Designing a nanobody against YfkN

The starting design was a 125-residue nanobody modelled against part of YfkN, a trifunctional nucleotide phosphoesterase from Photobacterium damselae. It sat mainly on target loops and a neighbouring helix. All structures and binding outcomes here were predictions, with no experimental data behind them.

Target sequence: MGLDGMALGNHEFDLSNKKLNQFINSVNFPILAANVDVSQDLDLKDQKNLHPFRVFAFDGNKKTVVTDLNHLPKDKNLVAVFGLALDDMPNIAPHTGKVKFDNMVKSAQATVDYLQSKGVDNIIALTHIGNSVDLNLASKVNGIDLIVGGH

Starting nanobody: QVQLQESGGGLVQPGGSLRLSCAASGFTGSGYNMGWFRQAPGKEREFVAASISYLGRTNYADSVKGRFTISTDNAKNTVYLQMNSLNSGDTAVYYCAATDNPDYGLRSREDFDYWGQGTQVTVSS

The predicted pose of the binder on its target:
């Protein structure tokens, strides 16, 4: 699913951030993590395929990435997808380095609010976290239309 | 139409300070991601600082970290660059940049969609 994206789970931090950076470079789909700040990590700070969200426009069977939210394509179905990692990741994964994990609820709400302010109302959250965390996210964040969880 | 206007450039002595401003207009909504780049004569445009304001994050080039501070006023759609302890290596045209769909990093000119015209900063010898 090159255009759908993938969220970061704890297994992505099993090895090293250098190897995680190599993995992210090797895939043909975006890695989505709205609450993950890599700016202080020497191996990940320059990563180009790690995004807080992606916006897609559907025109029949065509799907394109929308990068200019001030000029949304008209007459197309818009869907935003954003990812979340566990904010407790440093305590449960062996190799997080200097990556910072912001509060999931706050980051999710800020991302939803930003997207809605740009006129994007169909919003999907991707998580690789347990059902209890997904349910808590759903109860505390307004404006997520679908949570796609796993593992 | 998105427009970015830099101001605050000028001549300053070594060790001095300047504050640059960049006013944005034409954006839908609030909470823009904005940054600063600079270009010295004969050199490539290089990253200085960026802010992902809706997430509360900042990035700095190593050469300015600790001396420059990026900040935002989302109510005014304005980003600032406070430049302290200036030296001759900081002499350049400073460009404001913005994007609505940020990549992580926000350190490359390809990460930004909109650009200002630039403001000259000159640190005298």
């Amino acid at each position: 699913m090159g255009l759908d994206g993938m969220a970061l789970g704890n297994h992505e931090f099993d090895l090293s951030n250098k190897k995680l950076n190599q993995f992210i470079n090797s895939v043909n789909f975006p890695i989505l993590a709205a609450n993950v700040d890599v700016s202080q990590d020497l191996d990940l700070k320059d990563q180009k395929n790690l995004h807080p969200f992606r916006v897609f426009a559907f025109d029949g069977n065509k799907k394109t990435v929308v990068t200019d939210l001030n000029h949304l394509p008209k007459d197309k179905n818009l869907v935003a997808v954003f990812g979340l990692a566990l904010d407790d990741m440093p305590n449960i994964a062996p190799h997080t380095g200097k990556v910072k994990f912001d509060n999931m609820v706050k980051s999710a709400q800020a991302t939803v609010d930003y997207l809605q302010s740009k006129g994007v109302d169909n919003i999907i959250a991707l998580t690789h976290i347990g059902n209890s965390v997904d349910l808590n996210l759903a109860s505390k964040v307004n404006g997520i239309d679908l949570i796609v969880g796993g593992h | 139409q998105v427009q970015l206007q830099e101001s605050g450039g000028g001549l300053v002595q070594p060790g001095g300070s300047l504050r640059l401003s960049c006013a944005a207009s034409g954006f839908t909504g609030s909470g823009y991601n904005m940054g600063w780049f600079r270009q010295a004569p004969g050199k490539e445009r290089e990253f200085v600082a960026a802010s992902i304001s809706y997430l509360g994050r900042t990035n700095y080039a190593d050469s300015v970290k600790g001396r420059f501070t990026i900040s935002t006023d989302n109510a005014k759609n304005t980003v600032y660059l406070q430049m302290n302890s200036l030296n001759s290596g900081d002499t350049a045209v400073y460009y404001c940049a913005a994007t609505d769909n940020p990549d992580y990093g926000l350190r490359s000119r390809e990460d930004f969609d909109y650009w200002g015209q630039g403001t000259q900063v000159t640190v005298s010898s």

Numbering runs sequentially along each chain, not by an antibody scheme. In the binder's CDR1, T28 hydrogen-bonded to target N70 and K118. In CDR2, Y54 lay against target helix residues A110, T111 and Y114, while R57 formed a salt bridge with target D102. CDR3 spread across the loops, with Y104 tucked against target A33, V36 and L50 to P52.

1. The F27H variant, altered in CDR1, was predicted to bind the target worse. The phenylalanine had only grazed target N70, and histidine made no lasting contact. Binder T28 lost its backbone hydrogen bonds to target N70 and K118, suggesting that the hydrophobic ring had helped position the loop. The starting design remained the running best.

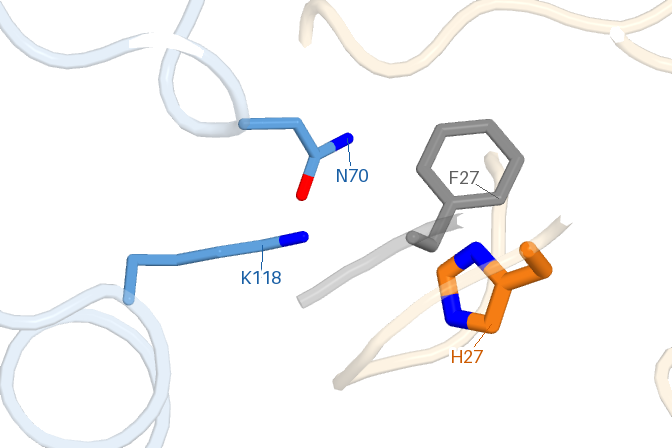
F27H is shown near target N70 and K118, with the old side chain gray, the new one orange and target residues blue. The close-ups each come from a single predicted structure, whose polar contacts are dashed; the text goes by what most predictions agree on, which may be fewer bonds.

2. When the binder took on F27T, L55Q and Y114S, one in each CDR, its predicted engagement was severely impaired. The original residues had met the target only lightly, binder L55 near target A34, P52, S107 and T111. No reliable pose emerged, so contacts could not explain the loss, and the candidate was dropped.

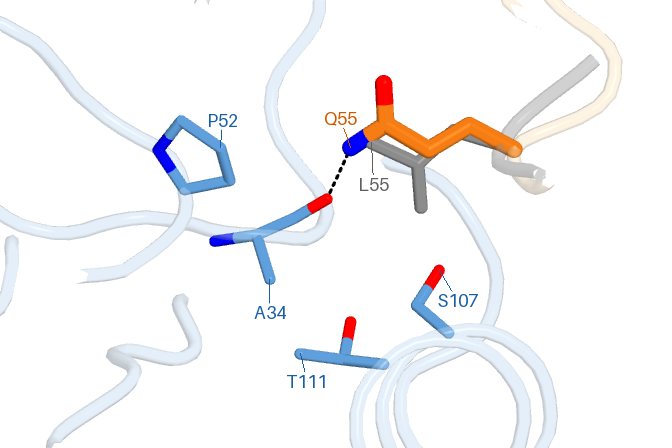
L55Q is shown with target A34, P52, S107 and T111.

3. Introduced into this binder, R57T, N101D and Y104H were a large setback for predicted binding. Binder R57 and Y104 had both gripped the target backbone at A34 and V36, and N101 in CDR3 had rested on target T67. The candidate could not be placed with confidence and was discarded, with no single substitution identifiable as the cause.

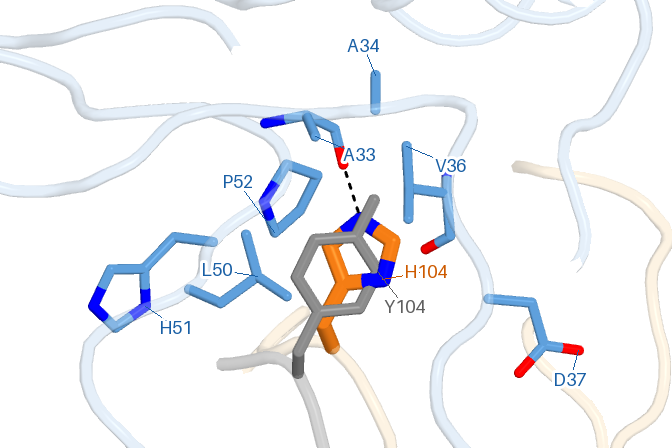
Y104H is shown with target A33, V36, L50 and H51.

4. Introduced into the running best, N101L and D103S in CDR3 produced a predicted gain in binding. Leucine kept the contact with target T67 and added F53 and L69, nonpolar partners suited to its hydrocarbon side chain. Serine stayed against target H51 but gave up aspartate's hydrogen bond to it and salt bridge to target R54. Better packing may have outweighed those losses, though neither substitution was isolated. Both were carried forward.

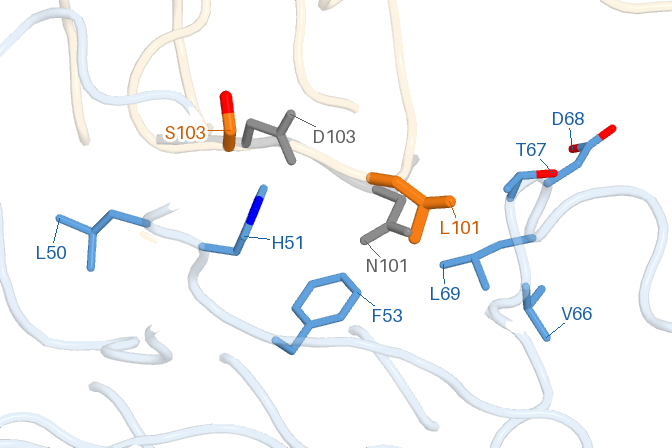
N101L and D103S are shown with target H51, F53, T67 and L69.

5. Following L55P in CDR2, the modelled complex was far less stable. Leucine had rested on target P52, whereas the proline variant found no convincing placement. Proline restricts the backbone and lacks an amide hydrogen, so it may have distorted the loop carrying binder Y54 and R57. Leucine stayed.

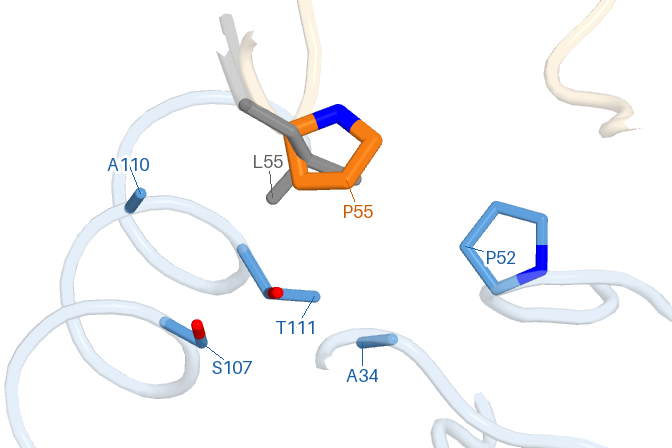
L55P is shown with target A34, P52 and S107.

6. Y54F in CDR2 and R107K in CDR3 registered as probably neutral for predicted affinity. Phenylalanine lost target A110 but kept F53, T111 and Y114, while lysine preserved the salt bridge to target D46. An aromatic ring and a positive charge apparently sufficed. The running best was unchanged.

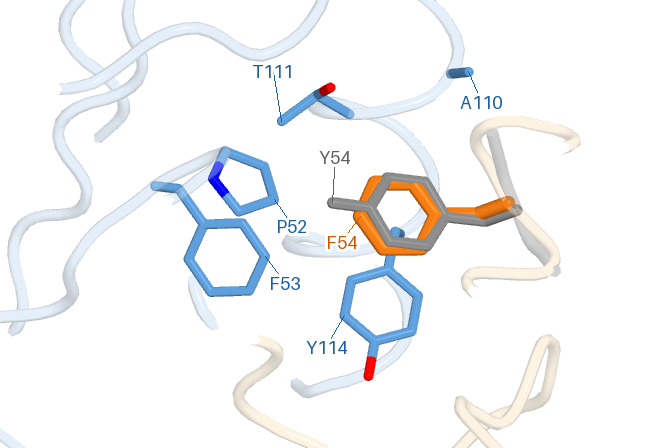
Y54F is shown with target F53, A110, T111 and Y114.

7. The variant with Y104H and G105H in CDR3 was predicted to bind about the same. H104 retained hydrogen bonds to target V36 and L50 but lost those to A33 and A34. H105 reached target V38, S39 and K45, adding packing that glycine could not supply. Gains and losses may have cancelled, and neither substitution was kept.

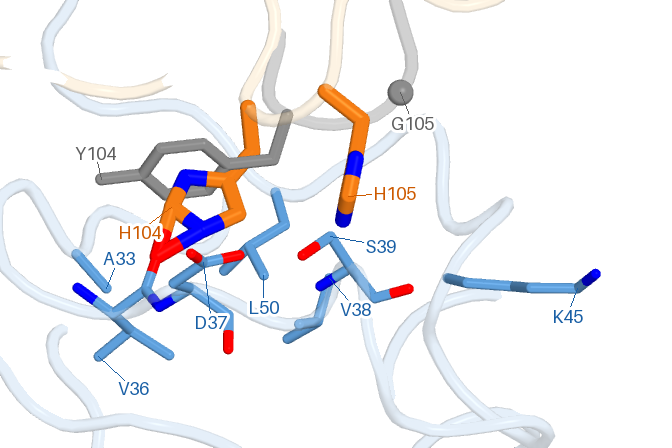
Y104H and G105H are shown with target V36, V38, S39, K45 and L50.

8. When the binder took on S30A and Y32F in CDR1 with R57K in CDR2, its predicted engagement was preserved. The A30 backbone hydrogen-bonded to target S117, and F32 had no steady partner. Lysine lost arginine's bonds to the target backbone but formed salt bridges with target D37 and D102, suggesting that charge mattered most there. The candidate was not adopted.

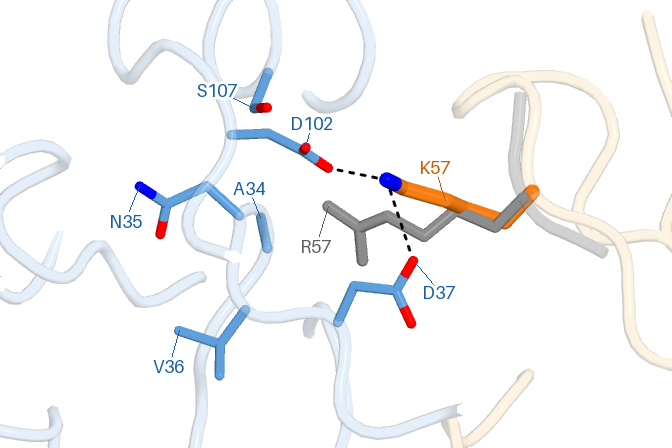
R57K is shown with target A34, V36, D37 and D102.

9. Introduced into this binder, Y104S in CDR3 was an improvement for predicted binding. Serine surrendered most of the ring's packing and the hydrogen bonds to target A33, A34 and V36. It kept the backbone pairing with target L50 and added a side-chain hydrogen bond to that backbone. A small residue may have let the loop settle more comfortably, although the contacts alone did not explain the gain. This became the running best.

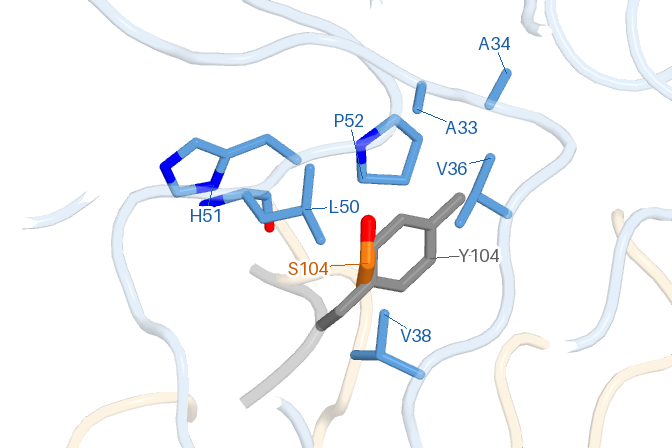
Y104S is shown with target A33, V36, L50 and H51.

10. Introduced into the running best, the CDR3 reversions S103D and S104Y produced a predicted loss in binding. Aspartate lay against target H51. Tyrosine recovered its hydrogen bonds to target A33, A34 and V36, but the backbone pairing with L50 disappeared. The result agreed with the earlier preference for serine at binder position 104, leaving aspartate's share unknown. Both serines stayed.

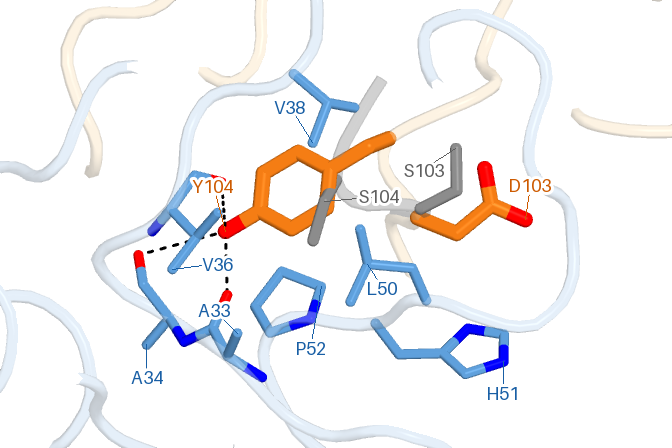
S103D and S104Y are shown with target A33, V36, L50 and H51.

11. Following Y54F and R107K, now tried alongside binder S104, the modelled complex was about equally stable. Phenylalanine exchanged target A110 for F53 while holding T111 and Y114. Arginine had lain against the like-charged target K45, and lysine made no persistent contact, so probably little of value was lost. Neither was retained.

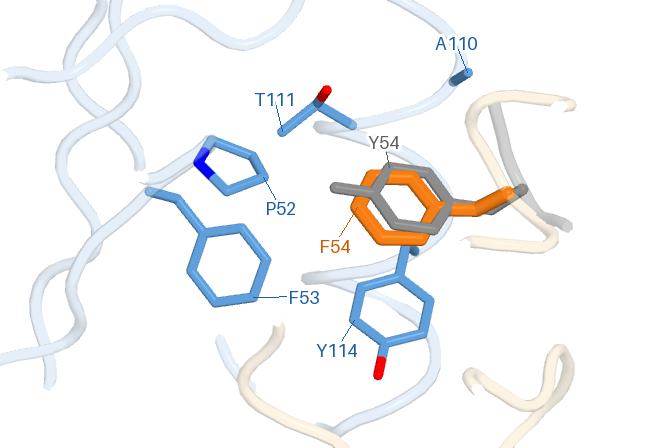
Y54F is shown with target F53, A110, T111 and Y114.

12. N33S, L55V and L101F, spanning the three CDRs, signalled a large loss of predicted affinity. The binder adopted a different pose. S33 lacked asparagine's hydrogen bond to target Y114, V55 met target D102 instead of S107, and F101 left target T67 and L69 for P52 and Y114 while keeping F53. With the pose shifted, blame could not be assigned, and the candidate was set aside.

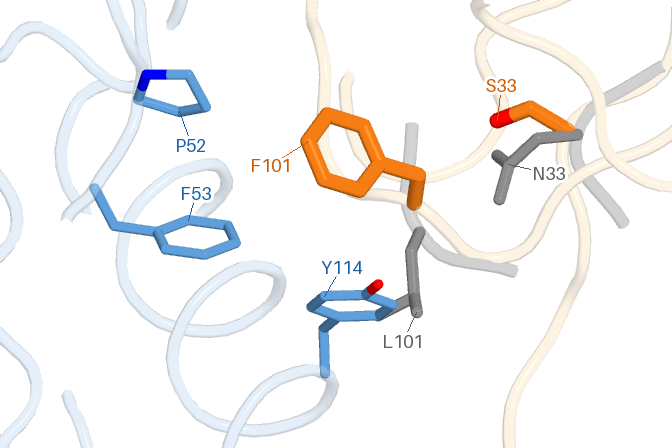
L101F and N33S are shown with target P52, F53 and Y114, the old binder laid onto the new pose.

13. The variant with Y54W in CDR2 and R107K and D113A in CDR3 was predicted to bind better. Tryptophan kept target A110, T111 and Y114, and its larger ring also reached P52 and F53. Lysine formed a salt bridge with target D46, while binder position 113 had no stable contact before or after. Broader hydrophobic packing was a plausible explanation, but no variant isolated it. All three substitutions entered the running best.

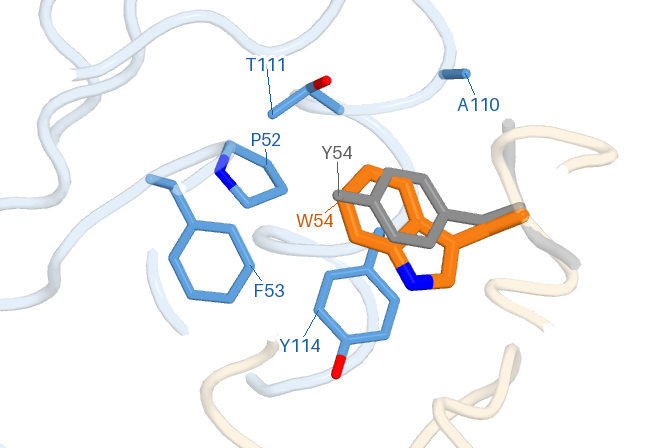
Y54W is shown with target P52, F53, A110, T111 and Y114.

14. When the binder took on R57S in CDR2, its expected engagement was badly impaired. Arginine had hydrogen-bonded to the target backbone at A34 and V36, lain against D37 and paired with D102. With serine, no dependable pose was found. Since the lysine candidate had held up and the threonine candidate had not, this acidic patch seemed to need a long, positive side chain. Arginine stayed.

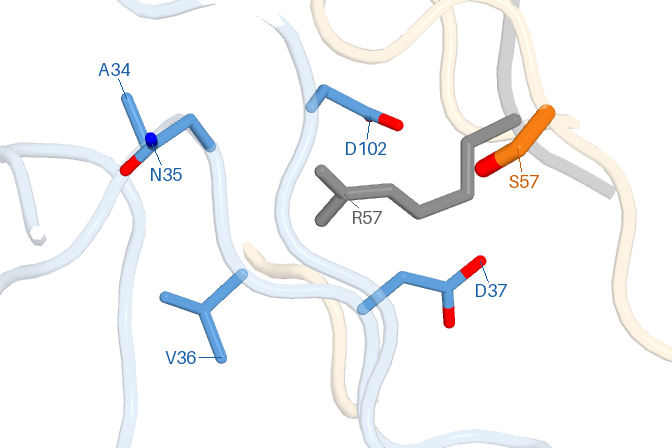
R57S is shown with target A34, V36, D37 and D102, the variant laid onto the earlier design's pose.

15. Introduced into this binder, N59K in CDR2 and L101I in CDR3 were a setback for predicted binding. Lysine kept target S39 and added a hydrogen bond to the backbone of target K45, while isoleucine touched target L69 as well as F53 and T67. Elsewhere, binder T28, P102 and S104 lost hydrogen bonds to target L69, H51 and V36, respectively. Local gains may have come at the cost of loop fit, and the pair was dropped.

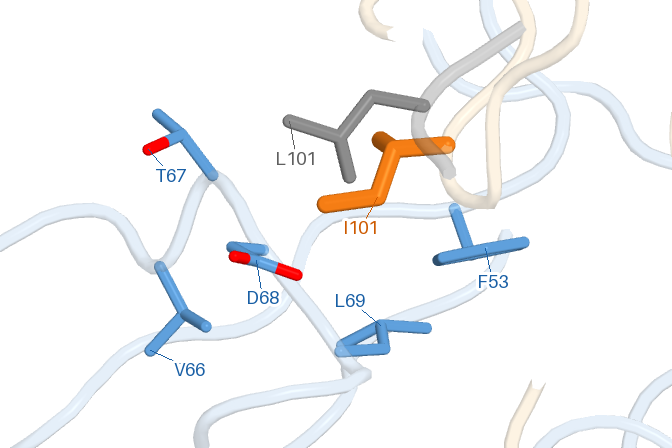
L101I is shown with target F53, T67 and L69.

16. Introduced into the running best, G105N in CDR3 produced no net change in predicted binding. Where glycine had lacked a steady contact, asparagine's amide bonded to the target backbone at K45 and Q47. Binder T28 and D100 lost hydrogen bonds to target L69, perhaps offsetting the gains. Glycine was retained.

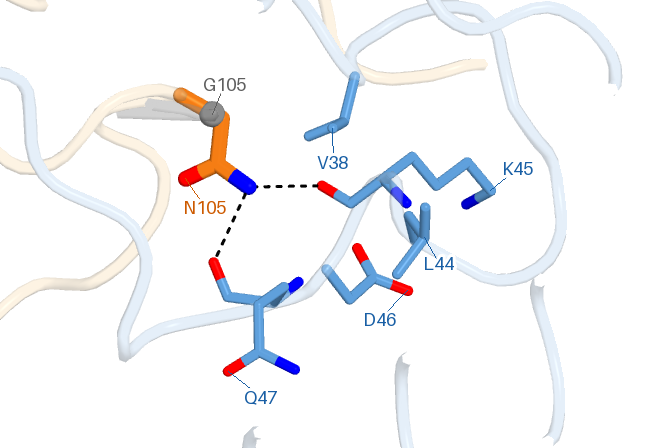
G105N is shown with target K45, D46 and Q47.

The best design overall was candidate 13, carrying Y54W, N101L, D103S, Y104S, R107K and D113A. It was predicted to bind far better than the start, with a confidently modelled interface.

Final nanobody: QVQLQESGGGLVQPGGSLRLSCAASGFTGSGYNMGWFRQAPGKEREFVAASISWLGRTNYADSVKGRFTISTDNAKNTVYLQMNSLNSGDTAVYYCAATDLPSSGLKSREDFAYWGQGTQVTVSS

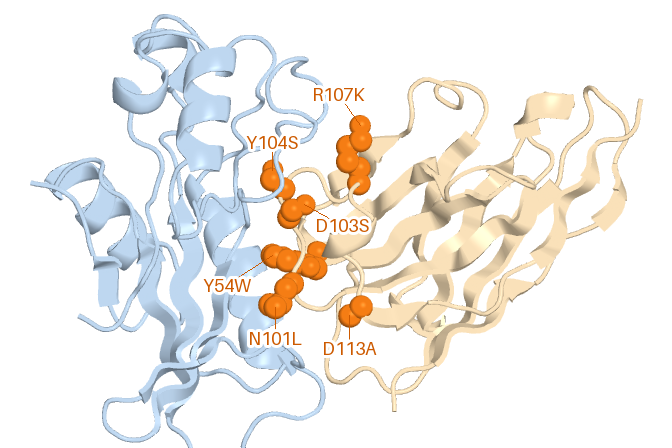
The final complex is shown with the target pale blue, the binder pale orange and side chains that differ from the start as orange spheres.

The predictions favored an aromatic residue at binder position 54 against the target helix and F53, and leucine at 101 against target F53 and T67. They favored a long, positive side chain at binder 57, facing target D37 and D102, and a small serine at 104, paired with the backbone of target L50. Binder T28 and N33 supplied supporting hydrogen bonds, while 107 accepted arginine or lysine. The evidence for W54, L101 and S103 came only from combined substitutions.

The predictions argued against serine at binder 57, proline at 55 and histidine at 27. Every candidate that replaced F27 or L55 fared worse despite their modest contacts, so these hydrophobic residues appeared best left alone.